# Antibody Fv Design Against an ABM Domain-Containing Protein

The target, an ABM domain-containing protein from the Terrabacteria group (residues unprefixed): MQNGLTVELVTFKLNEGADEAAFLQAADAVMADTRQLPGYVRRELLKGDDGQWIDVVHWRSRADALAAAELFNTLPSAQAFGSFLDFTSLTMLHPVQALVWDN

The starting Fv (heavy chain H: and light chain L:, each numbered sequentially): VH: EVQLVESGGGLVQPGGSLRLSCAASGFTLFASQMNWVRQAPGKGLEWVGFIQDLLFKYTTEYSTSVKGRFTISRDNSKNTLYLQMNSLRAEDTAVYYCARGLLSWELEFWGQGTLVTVSS VL: DIQMTQSPSSLSASVGDRVTITCRASSSIYQAHWYQQKPGKAPKLLIYDTSDLQSGVPSRFSGSGSGTDYTLTISSLQPEDFATYYCQQAVNFKTTFGQGTKLEIK

Co-folded model of the target and the binder:
Amino acid sequence: MQNGLTVELVTFKLNEGADEAAFLQAADAVMADTRQLPGYVRRELLKGDDGQWIDVVHWRSRADALAAAELFNTLPSAQAFGSFLDFTSLTMLHPVQALVWDN
Amino acid sequence: EVQLVESGGGLVQPGGSLRLSCAASGFTLFASQMNWVRQAPGKGLEWVGFIQDLLFKYTTEYSTSVKGRFTISRDNSKNTLYLQMNSLRAEDTAVYYCARGLLSWELEFWGQGTLVTVSS
Amino acid sequence: DIQMTQSPSSLSASVGDRVTITCRASSSIYQAHWYQQKPGKAPKLLIYDTSDLQSGVPSRFSGSGSGTDYTLTISSLQPEDFATYYCQQAVNFKTTFGQGTKLEIK
Repeated sequence: MQNGLTVELVTFKLNEGADEAAFLQAADAVMADTRQLPGYVRRELLKGDDGQWIDVVHWRSRADALAAAELFNTLPSAQAFGSFLDFTSLTMLHPVQALVWDN
Repeated sequence: EVQLVESGGGLVQPGGSLRLSCAASGFTLFASQMNWVRQAPGKGLEWVGFIQDLLFKYTTEYSTSVKGRFTISRDNSKNTLYLQMNSLRAEDTAVYYCARGLLSWELEFWGQGTLVTVSS
Repeated sequence: DIQMTQSPSSLSASVGDRVTITCRASSSIYQAHWYQQKPGKAPKLLIYDTSDLQSGVPSRFSGSGSGTDYTLTISSLQPEDFATYYCQQAVNFKTTFGQGTKLEIK
């Protein structure tokens, strides 16, 4: 049971005309690098309605998420992933898990 | 230790130009969202604009009060942020702060500010 | 753009008082941040993500809120707390500050 994790929650739309298959390939490539970062626990990329995407990353702490964000800027895979995003649509939150229920 | 030091403020006439600098130490500028915030004498805080980190391709955004007149840039080799101010007006008179934005764009680290006075 | 309206604009209070300052957003936001500023000094972050206390900030400061309504509370006012307070939002990457609340000694 992993209580108290910091959840990085990013919502966005892709740039006009973006190739979704190419975006998913870029996302898969950045995952291999992301899971090597200190404090990484889990990641999900969710496709919502109306072109909305949600990227969810679980970190051991907010400090780990901050350090990861800085390291991300040095990763070509992260830059390629980011190139698909419409930054004007981007929101970002870092809530902490209050309660967790696993089956 | 994170430090931010603004410089380049001074007296300038309306219509003039001025470039402010913000020297950063204790962190790498290219990996951080950086903001300019100003405060007119006796007034509240006004966000001027930001420049994003490398991941977001250093995109910039400005408040409507300065858009088209001010430009934010950086020099990563000098770890220095700039604010180019053109077509200055009396209402641009303020102390200008640079500030580092964190994960939720909260401004944890601020410089001490540099005064710009726009007056005839 | 989202406007942040603080109230009150100024407040007189005594040491030991409980003080509440509010911010109302013109549309729903996810979180607010709070700053303290003393004359001649840069602002200092107090509360981030609505309710999280910045390192080194005394526990008498607290924050709460959701949607459009956010509050900063000082549970027992101390002499060093007389300052101007600002709220901030940054939804959709644009930052706006409230107009400020000046807290003065009575």

No binder here was made or tested, and all structures and binding effects are predictions.

## Step 1

Replacing H:Leu103 with His, L:Tyr30 with Ser and L:Phe93 with Thr was predicted to destabilize the complex. In the starting design, H:Leu103 of CDR-H3 lay against Arg62, Ala65, Leu66 and His94, while L:Tyr30 touched Thr91 and Leu93, and L:Phe93 touched Thr88. The variant could not be placed reliably. Lost nonpolar surface was a plausible cause, and the starting design remained the incumbent.

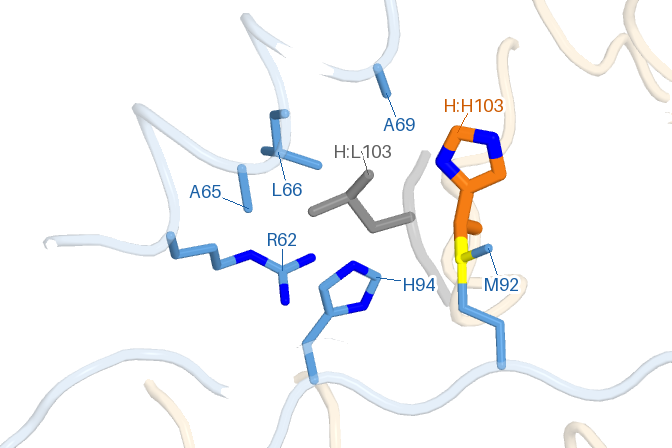
H:Leu103 to His near Arg62, Ala65, Leu66 and His94, with the old side chain gray, the new one orange and target residues blue. Throughout, dashed lines are the polar contacts of just the one model drawn; a bond that most other predictions lack is treated as absent in the text.

## Step 2

Introducing H:Asp53 to Gly, H:Leu54 to Ile, H:Phe56 to His and H:Leu102 to Phe lowered the predicted affinity. In CDR-H2, H:Asp53 and the backbone of H:Leu54 had hydrogen-bonded to Asn73, and H:Phe56 had covered Phe87 and Leu90. H:Leu102 had only grazed Leu66. Glycine cannot make a side-chain bond, and histidine is a more polar partner for a hydrophobic patch, but without a dependable pose neither could be blamed. The incumbent stayed.

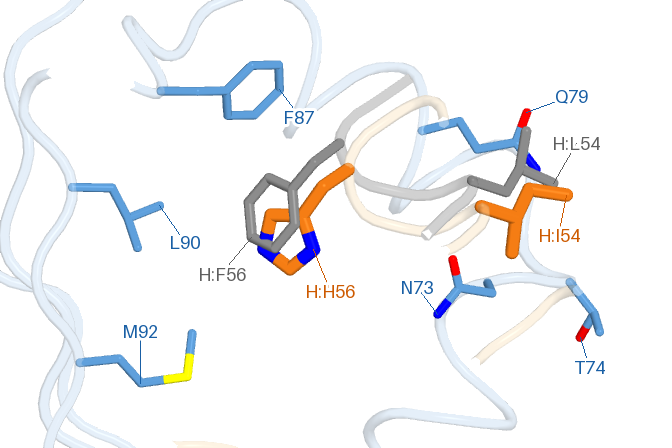
H:Leu54 to Ile and H:Phe56 to His near Asn73, Gln79, Phe87 and Leu90, overlaid on the earlier pose.

## Step 3

For this binder, H:Thr59 to Ser, H:Arg100 to Leu, H:Leu102 to Arg and H:Glu106 to Asp hindered modelled binding, and all were discarded. H:Thr59 had touched Phe87, H:Arg100 had formed a salt bridge with Glu70, and H:Glu106 another with Arg62. No trustworthy pose emerged. The shorter aspartate may have fallen short of Arg62, and a charge at H:102 may have suited the nearby Leu66 poorly.

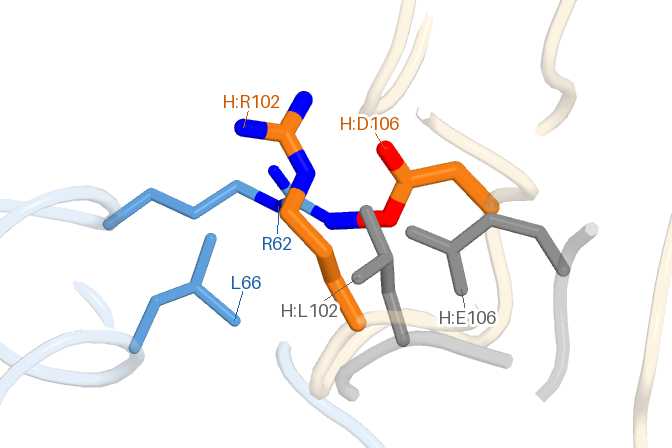
H:Leu102 to Arg and H:Glu106 to Asp beside Arg62 and Leu66.

## Step 4

Weaker binding was computed for H:Asp53 to Asn, so the incumbent held. The aspartate had rested against Asn73 and hydrogen-bonded to it. Asparagine is similar in shape but uncharged, with a donor in place of one acceptor oxygen. That difference may have mattered in this version of the loop, although the variant's position was too uncertain to tell.

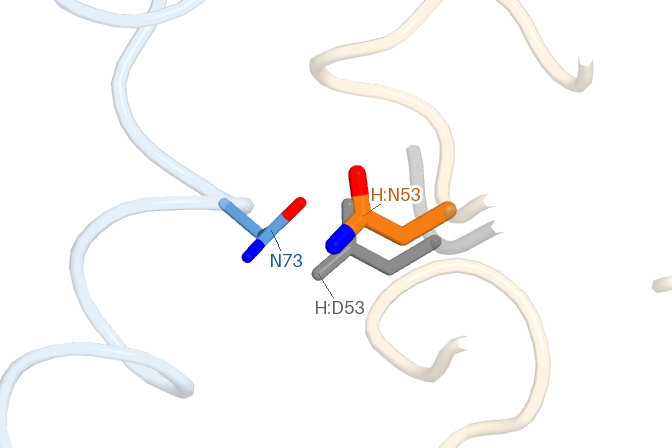
H:Asp53 to Asn beside Asn73.

## Step 5

What H:Leu54 to Lys produced was tighter predicted binding, and the variant became the incumbent. The backbone hydrogen bond to Asn73 survived, while the leucine's packing against Asn73 and Gln79 disappeared, as did the contact of H:Lys57 with Ser83. Lysine may suit these polar surroundings better, but no new contact explained the gain.

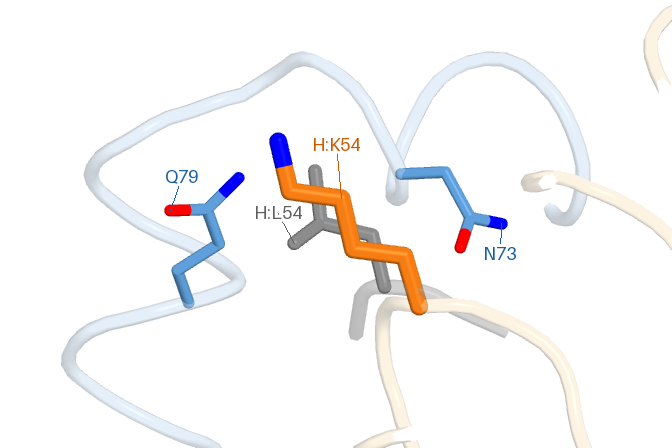
H:Leu54 to Lys near Asn73 and Gln79.

## Step 6

The verdict on L:Asn92 to Phe was a predicted gain, and it was carried forward. This CDR-L3 asparagine had scarcely reached Thr91, whereas the phenylalanine packed against Phe87. L:Gln31 also gained contact with Leu93, while L:Phe93 lost contact with Leu90. Covering an aromatic target residue with another ring probably supplied the benefit.

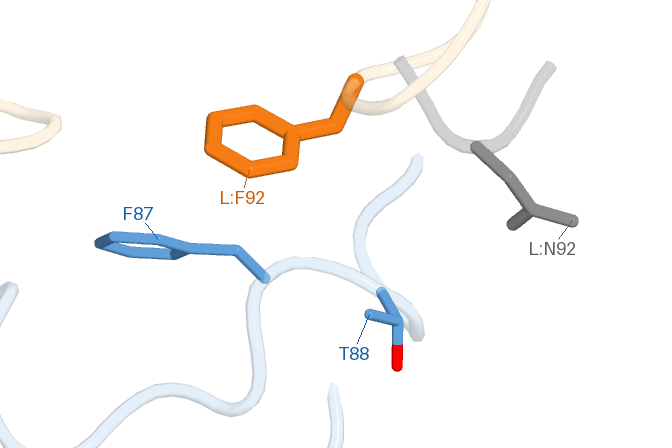
L:Asn92 to Phe near Phe87 and Thr88, with the old binder overlaid on the new pose.

## Step 7

The outcome of H:Leu55 to Ile, H:Leu102 to Met, H:Leu103 to Tyr and L:Phe93 to Leu was a greatly destabilized complex in the model. H:Leu55 had lain against Ala78 and Gln79, its backbone bonded to Asn73, and L:Phe93 had touched Thr88. H:Leu102 brushed Leu66, and H:Leu103 sat between the Arg62–Leu66 helix and His94, where tyrosine may have been too bulky. No reliable pose was available to check this, and the incumbent remained.

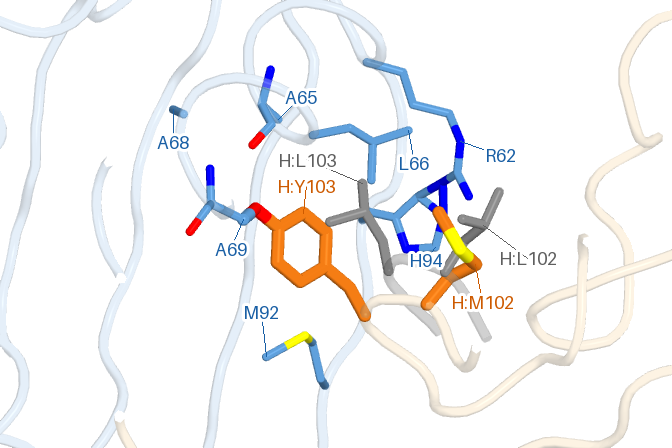
H:Leu103 to Tyr and H:Leu102 to Met near Arg62, Ala65, Leu66 and His94.

## Step 8

Introducing H:Ser32 to Tyr sharply lowered the predicted affinity, and it was not kept. The serine, in CDR-H1, had made no persistent target contact, and the variant had no well-defined pose. Since no direct interaction was removed, the large ring may have been hard to accommodate among its existing neighbours.

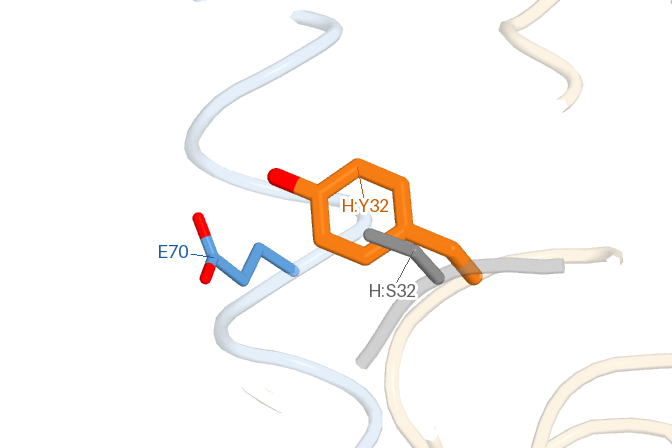
H:Ser32 to Tyr near Glu70.

## Step 9

Together, H:Phe56 to Leu, H:Lys57 to His, L:Gln31 to Tyr and L:Tyr48 to Gln severely hindered modelled binding. H:Phe56 had covered Phe87, H:Lys57 had skimmed Ser83, and the framework residue L:Tyr48 had supported Arg62. L:Gln31 had touched Leu93 and hydrogen-bonded to the Met92 backbone. Losing the rings and that bond could have contributed, but the variant's placement was unresolved. The incumbent was retained.

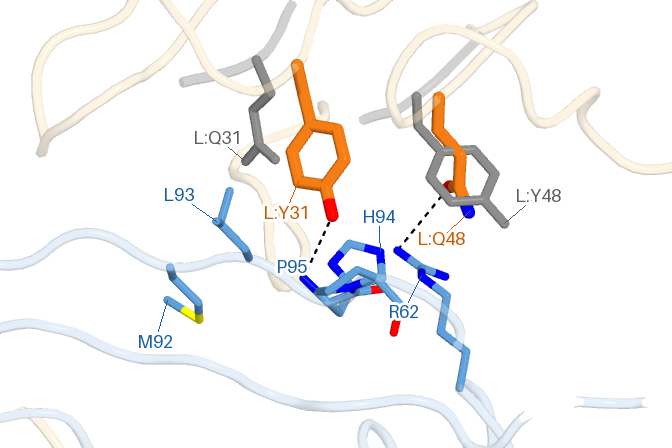
L:Gln31 to Tyr and L:Tyr48 to Gln near Arg62, Met92 and Leu93.

## Step 10

Much weaker binding was computed for H:Asp53 to Leu, H:Leu103 to Ile and L:Tyr48 to Asp, and the set was dropped. Leucine could not reproduce the side-chain bond to Asn73, and isoleucine changed the branching next to Ala65 and Leu66. Aspartate offered Arg62 an opposite charge but removed the ring it had leaned on. With no credible pose, these effects could not be separated.

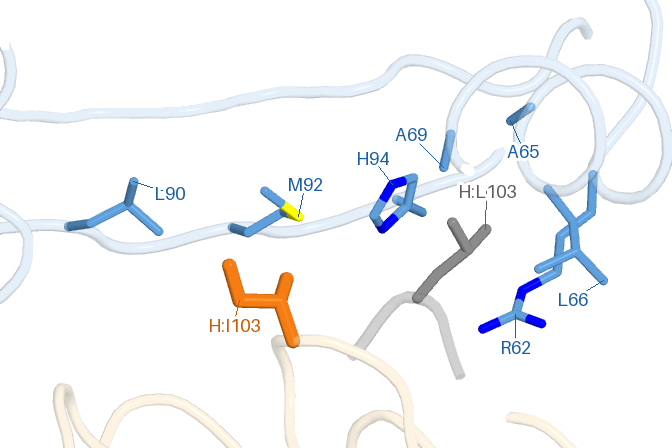
H:Leu103 to Ile near Arg62, Ala65, Leu66 and His94, overlaid on the earlier pose.

## Step 11

What H:Lys57 to Arg, H:Ser104 to Asn and L:Phe93 to Arg produced was far tighter predicted binding, and the variant became the incumbent. H:Ser104 had only brushed Arg62, Met92 and His94, but the longer asparagine hydrogen-bonded to both the side chain and backbone of His94. H:Arg57 packed against Phe87, and L:Arg93 kept the Thr88 contact while adding a bond to its backbone.

Elsewhere, H:Phe56 reached Met92 and the H:Leu103 backbone bonded to His94. The contacts of L:Tyr30 with Thr91, L:Gln31 with Leu93 and L:Phe92 with Phe87 lapsed. The new hydrogen bonds probably outweighed these losses, though no replacement could be credited alone.

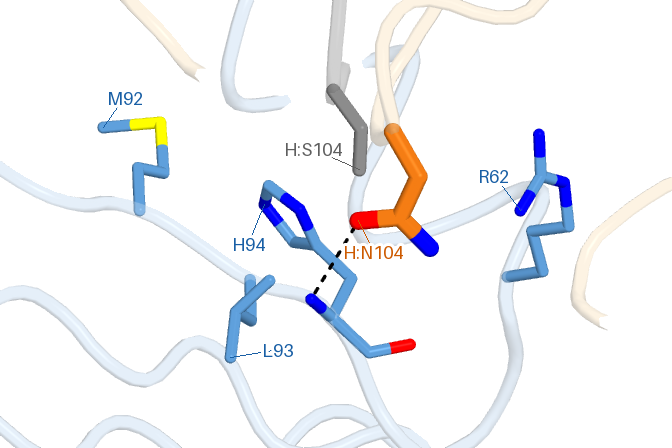
H:Ser104 to Asn near Arg62, Met92, Leu93 and His94.

## Step 12

The verdict on H:Asp53 to Thr, H:Phe56 to Thr and H:Arg57 to Ser was a predicted loss, leaving the incumbent in place. H:Thr53 still bonded to Asn73 but no longer packed against it. H:Thr56 and H:Ser57 both touched Phe87, yet position 56 lost Met92, and H:Asn104 lost its bond to the His94 backbone. The smaller side chains apparently covered the target less completely.

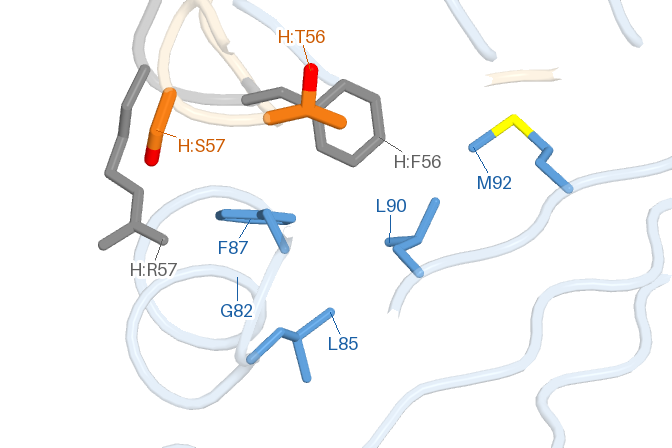
H:Phe56 to Thr and H:Arg57 to Ser near Phe87, Leu90 and Met92.

## Step 13

Making the replacements H:Ala31 to Lys, H:Asp53 to Trp, H:Phe56 to Lys and L:Tyr48 to Trp was predicted to destabilize the complex greatly, and none was adopted. H:Ala31 and H:Asp53 had both fitted against Asn73, so larger residues may have crowded it. Lysine at H:56 put a charge where a ring had covered Phe87 and Met92, and tryptophan enlarged the ring beside Arg62. The pose was too uncertain to identify the cause.

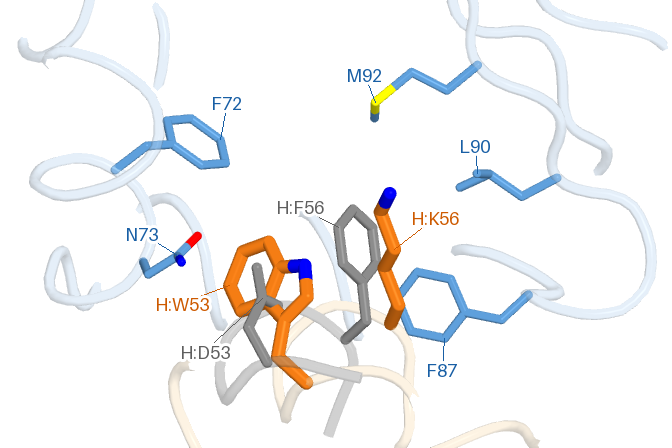
H:Phe56 to Lys and H:Asp53 to Trp near Phe72, Asn73, Phe87 and Met92.

## Step 14

Introducing H:Trp105 to Phe lowered the predicted affinity by a large margin, so the incumbent kept its tryptophan. The indole in CDR-H3 had packed against Met92, which the smaller ring hardly reached. The H:Arg100–Glu70 salt bridge and the L:Phe92–Leu90 contact also vanished. H:Arg57 and L:Arg93 gained bonds to the backbones of Gln79 and Phe87, respectively, but these apparently did not offset the looser packing.

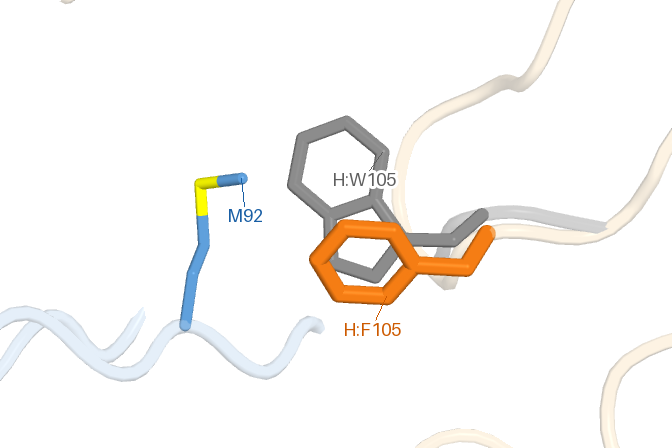
H:Trp105 to Phe beside Met92.

## Step 15

For this incumbent, H:Ser32 to Tyr strongly hindered modelled binding and was again set aside. Unlike the serine, the tyrosine reached Glu70, packing against it and forming a hydrogen bond, while H:Arg57 bonded to the Gln79 backbone. However, H:Arg100 lost its salt bridge to Glu70, and H:Asn104 lost its bond to the His94 side chain. In this setting, the new contacts seemed to cost more than they supplied.

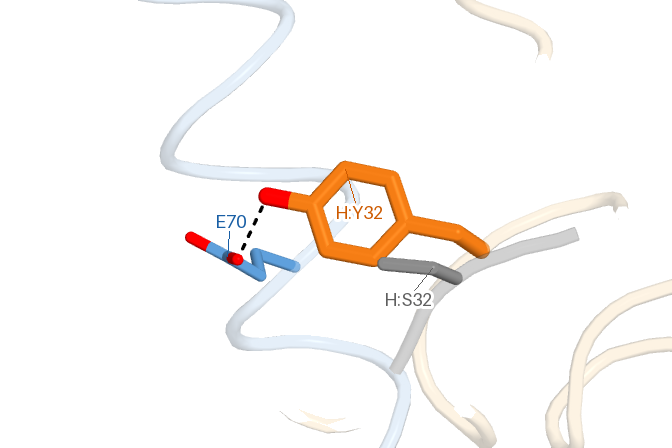
H:Ser32 to Tyr beside Glu70.

## Step 16

Tighter binding was computed for H:Ser32 to Tyr, H:Trp105 to Phe, L:Val91 to Ser and L:Lys94 to Gln, giving a new incumbent. H:Tyr32 again bonded to Glu70, and the H:Arg100 salt bridge was again lost. This time H:Phe105 packed against Met92, H:Asn104 kept its bonds, and L:Phe92 regained Phe87. Neither CDR-L3 replacement made steady contact with the target.

Each heavy-chain replacement had been strongly unfavorable alone in the same background, so the benefit depended on the combination. The smaller ring may have made room for the tyrosine, or the light-chain changes may have let the loops settle differently.

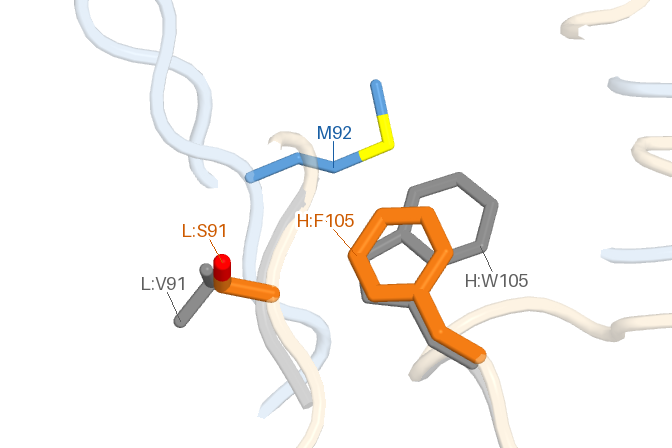
H:Trp105 to Phe and L:Val91 to Ser, shown with Met92.

## Step 17

What H:Leu29 to Phe, H:Gln52 to Asn, H:Asp53 to Asn and H:Gly101 to Val produced was tighter predicted binding, and all were kept. H:Asn53 rested against Asn73 without the aspartate's hydrogen bond, and H:Leu55 gained packing there. The other replaced positions had no steady target contact before or after, so any contribution was probably through loop shape. The contacts did not fully explain the gain, but they showed that the side-chain bond at H:53 was dispensable here, despite the result of step 4.

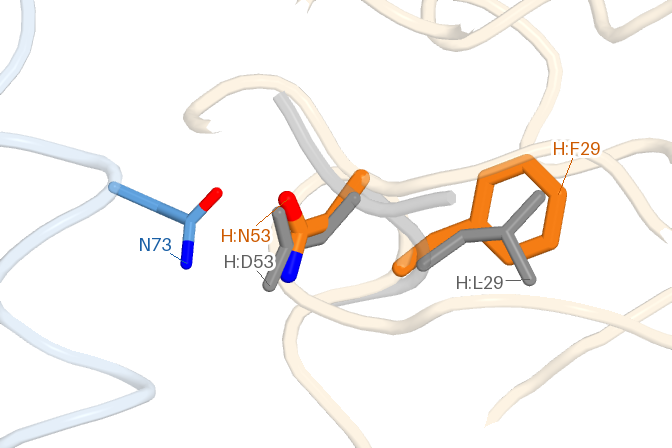
H:Asp53 to Asn and H:Leu29 to Phe, shown with Asn73.

## The resulting design

The best design combined the replacements of steps 5, 6, 11, 16 and 17. It was predicted to bind far better than the starting Fv, with a confidently modelled interface.

Its sequence was: VH: EVQLVESGGGLVQPGGSLRLSCAASGFTFFAYQMNWVRQAPGKGLEWVGFINNKLFRYTTEYSTSVKGRFTISRDNSKNTLYLQMNSLRAEDTAVYYCARVLLNFELEFWGQGTLVTVSS VL: DIQMTQSPSSLSASVGDRVTITCRASSSIYQAHWYQQKPGKAPKLLIYDTSDLQSGVPSRFSGSGSGTDYTLTISSLQPEDFATYYCQQASFRQTTFGQGTKLEIK

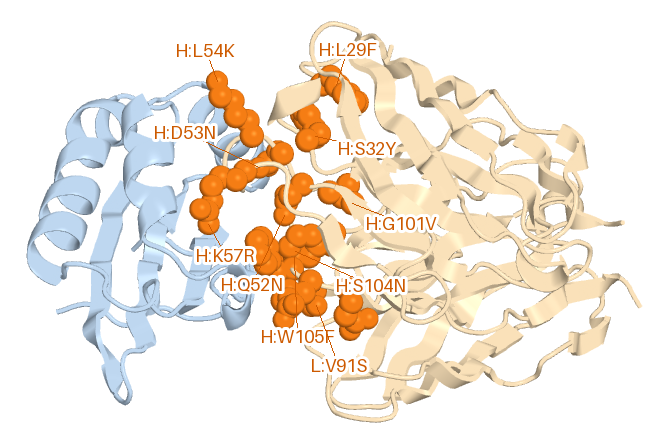
The whole final complex, with the target pale blue, the binder pale orange and side chains that differ from the start as orange spheres.

## What the target wants from a binder

The predictions favored broad side chains over the hydrophobic patch of Phe87, Leu90 and Met92, supplied by H:Phe56, H:Arg57, H:Phe105 and L:Phe92. They favored hydrogen-bonding partners along its border, with H:Asn104 at His94 and L:Arg93 at the Thr88 backbone.

Asn73 was held by backbone bonds from H:Ala31, H:Lys54 and H:Leu55, with a compact polar residue at H:53. Glu70 accepted either H:Arg100 or, with accompanying replacements, H:Tyr32. Arg62 paired with the acids H:Glu106 and L:Asp49 and leaned on L:Tyr48, while H:Leu103 fitted against Ala65 and Leu66.

The predictions disfavored every set that replaced H:Phe56, H:Leu103 or L:Tyr48, or put a bulky residue at H:53, although none of these changes was examined alone. They also disfavored H:Tyr32, H:Phe105 and H:Asn53 as isolated replacements, each of which improved the design only as part of a group.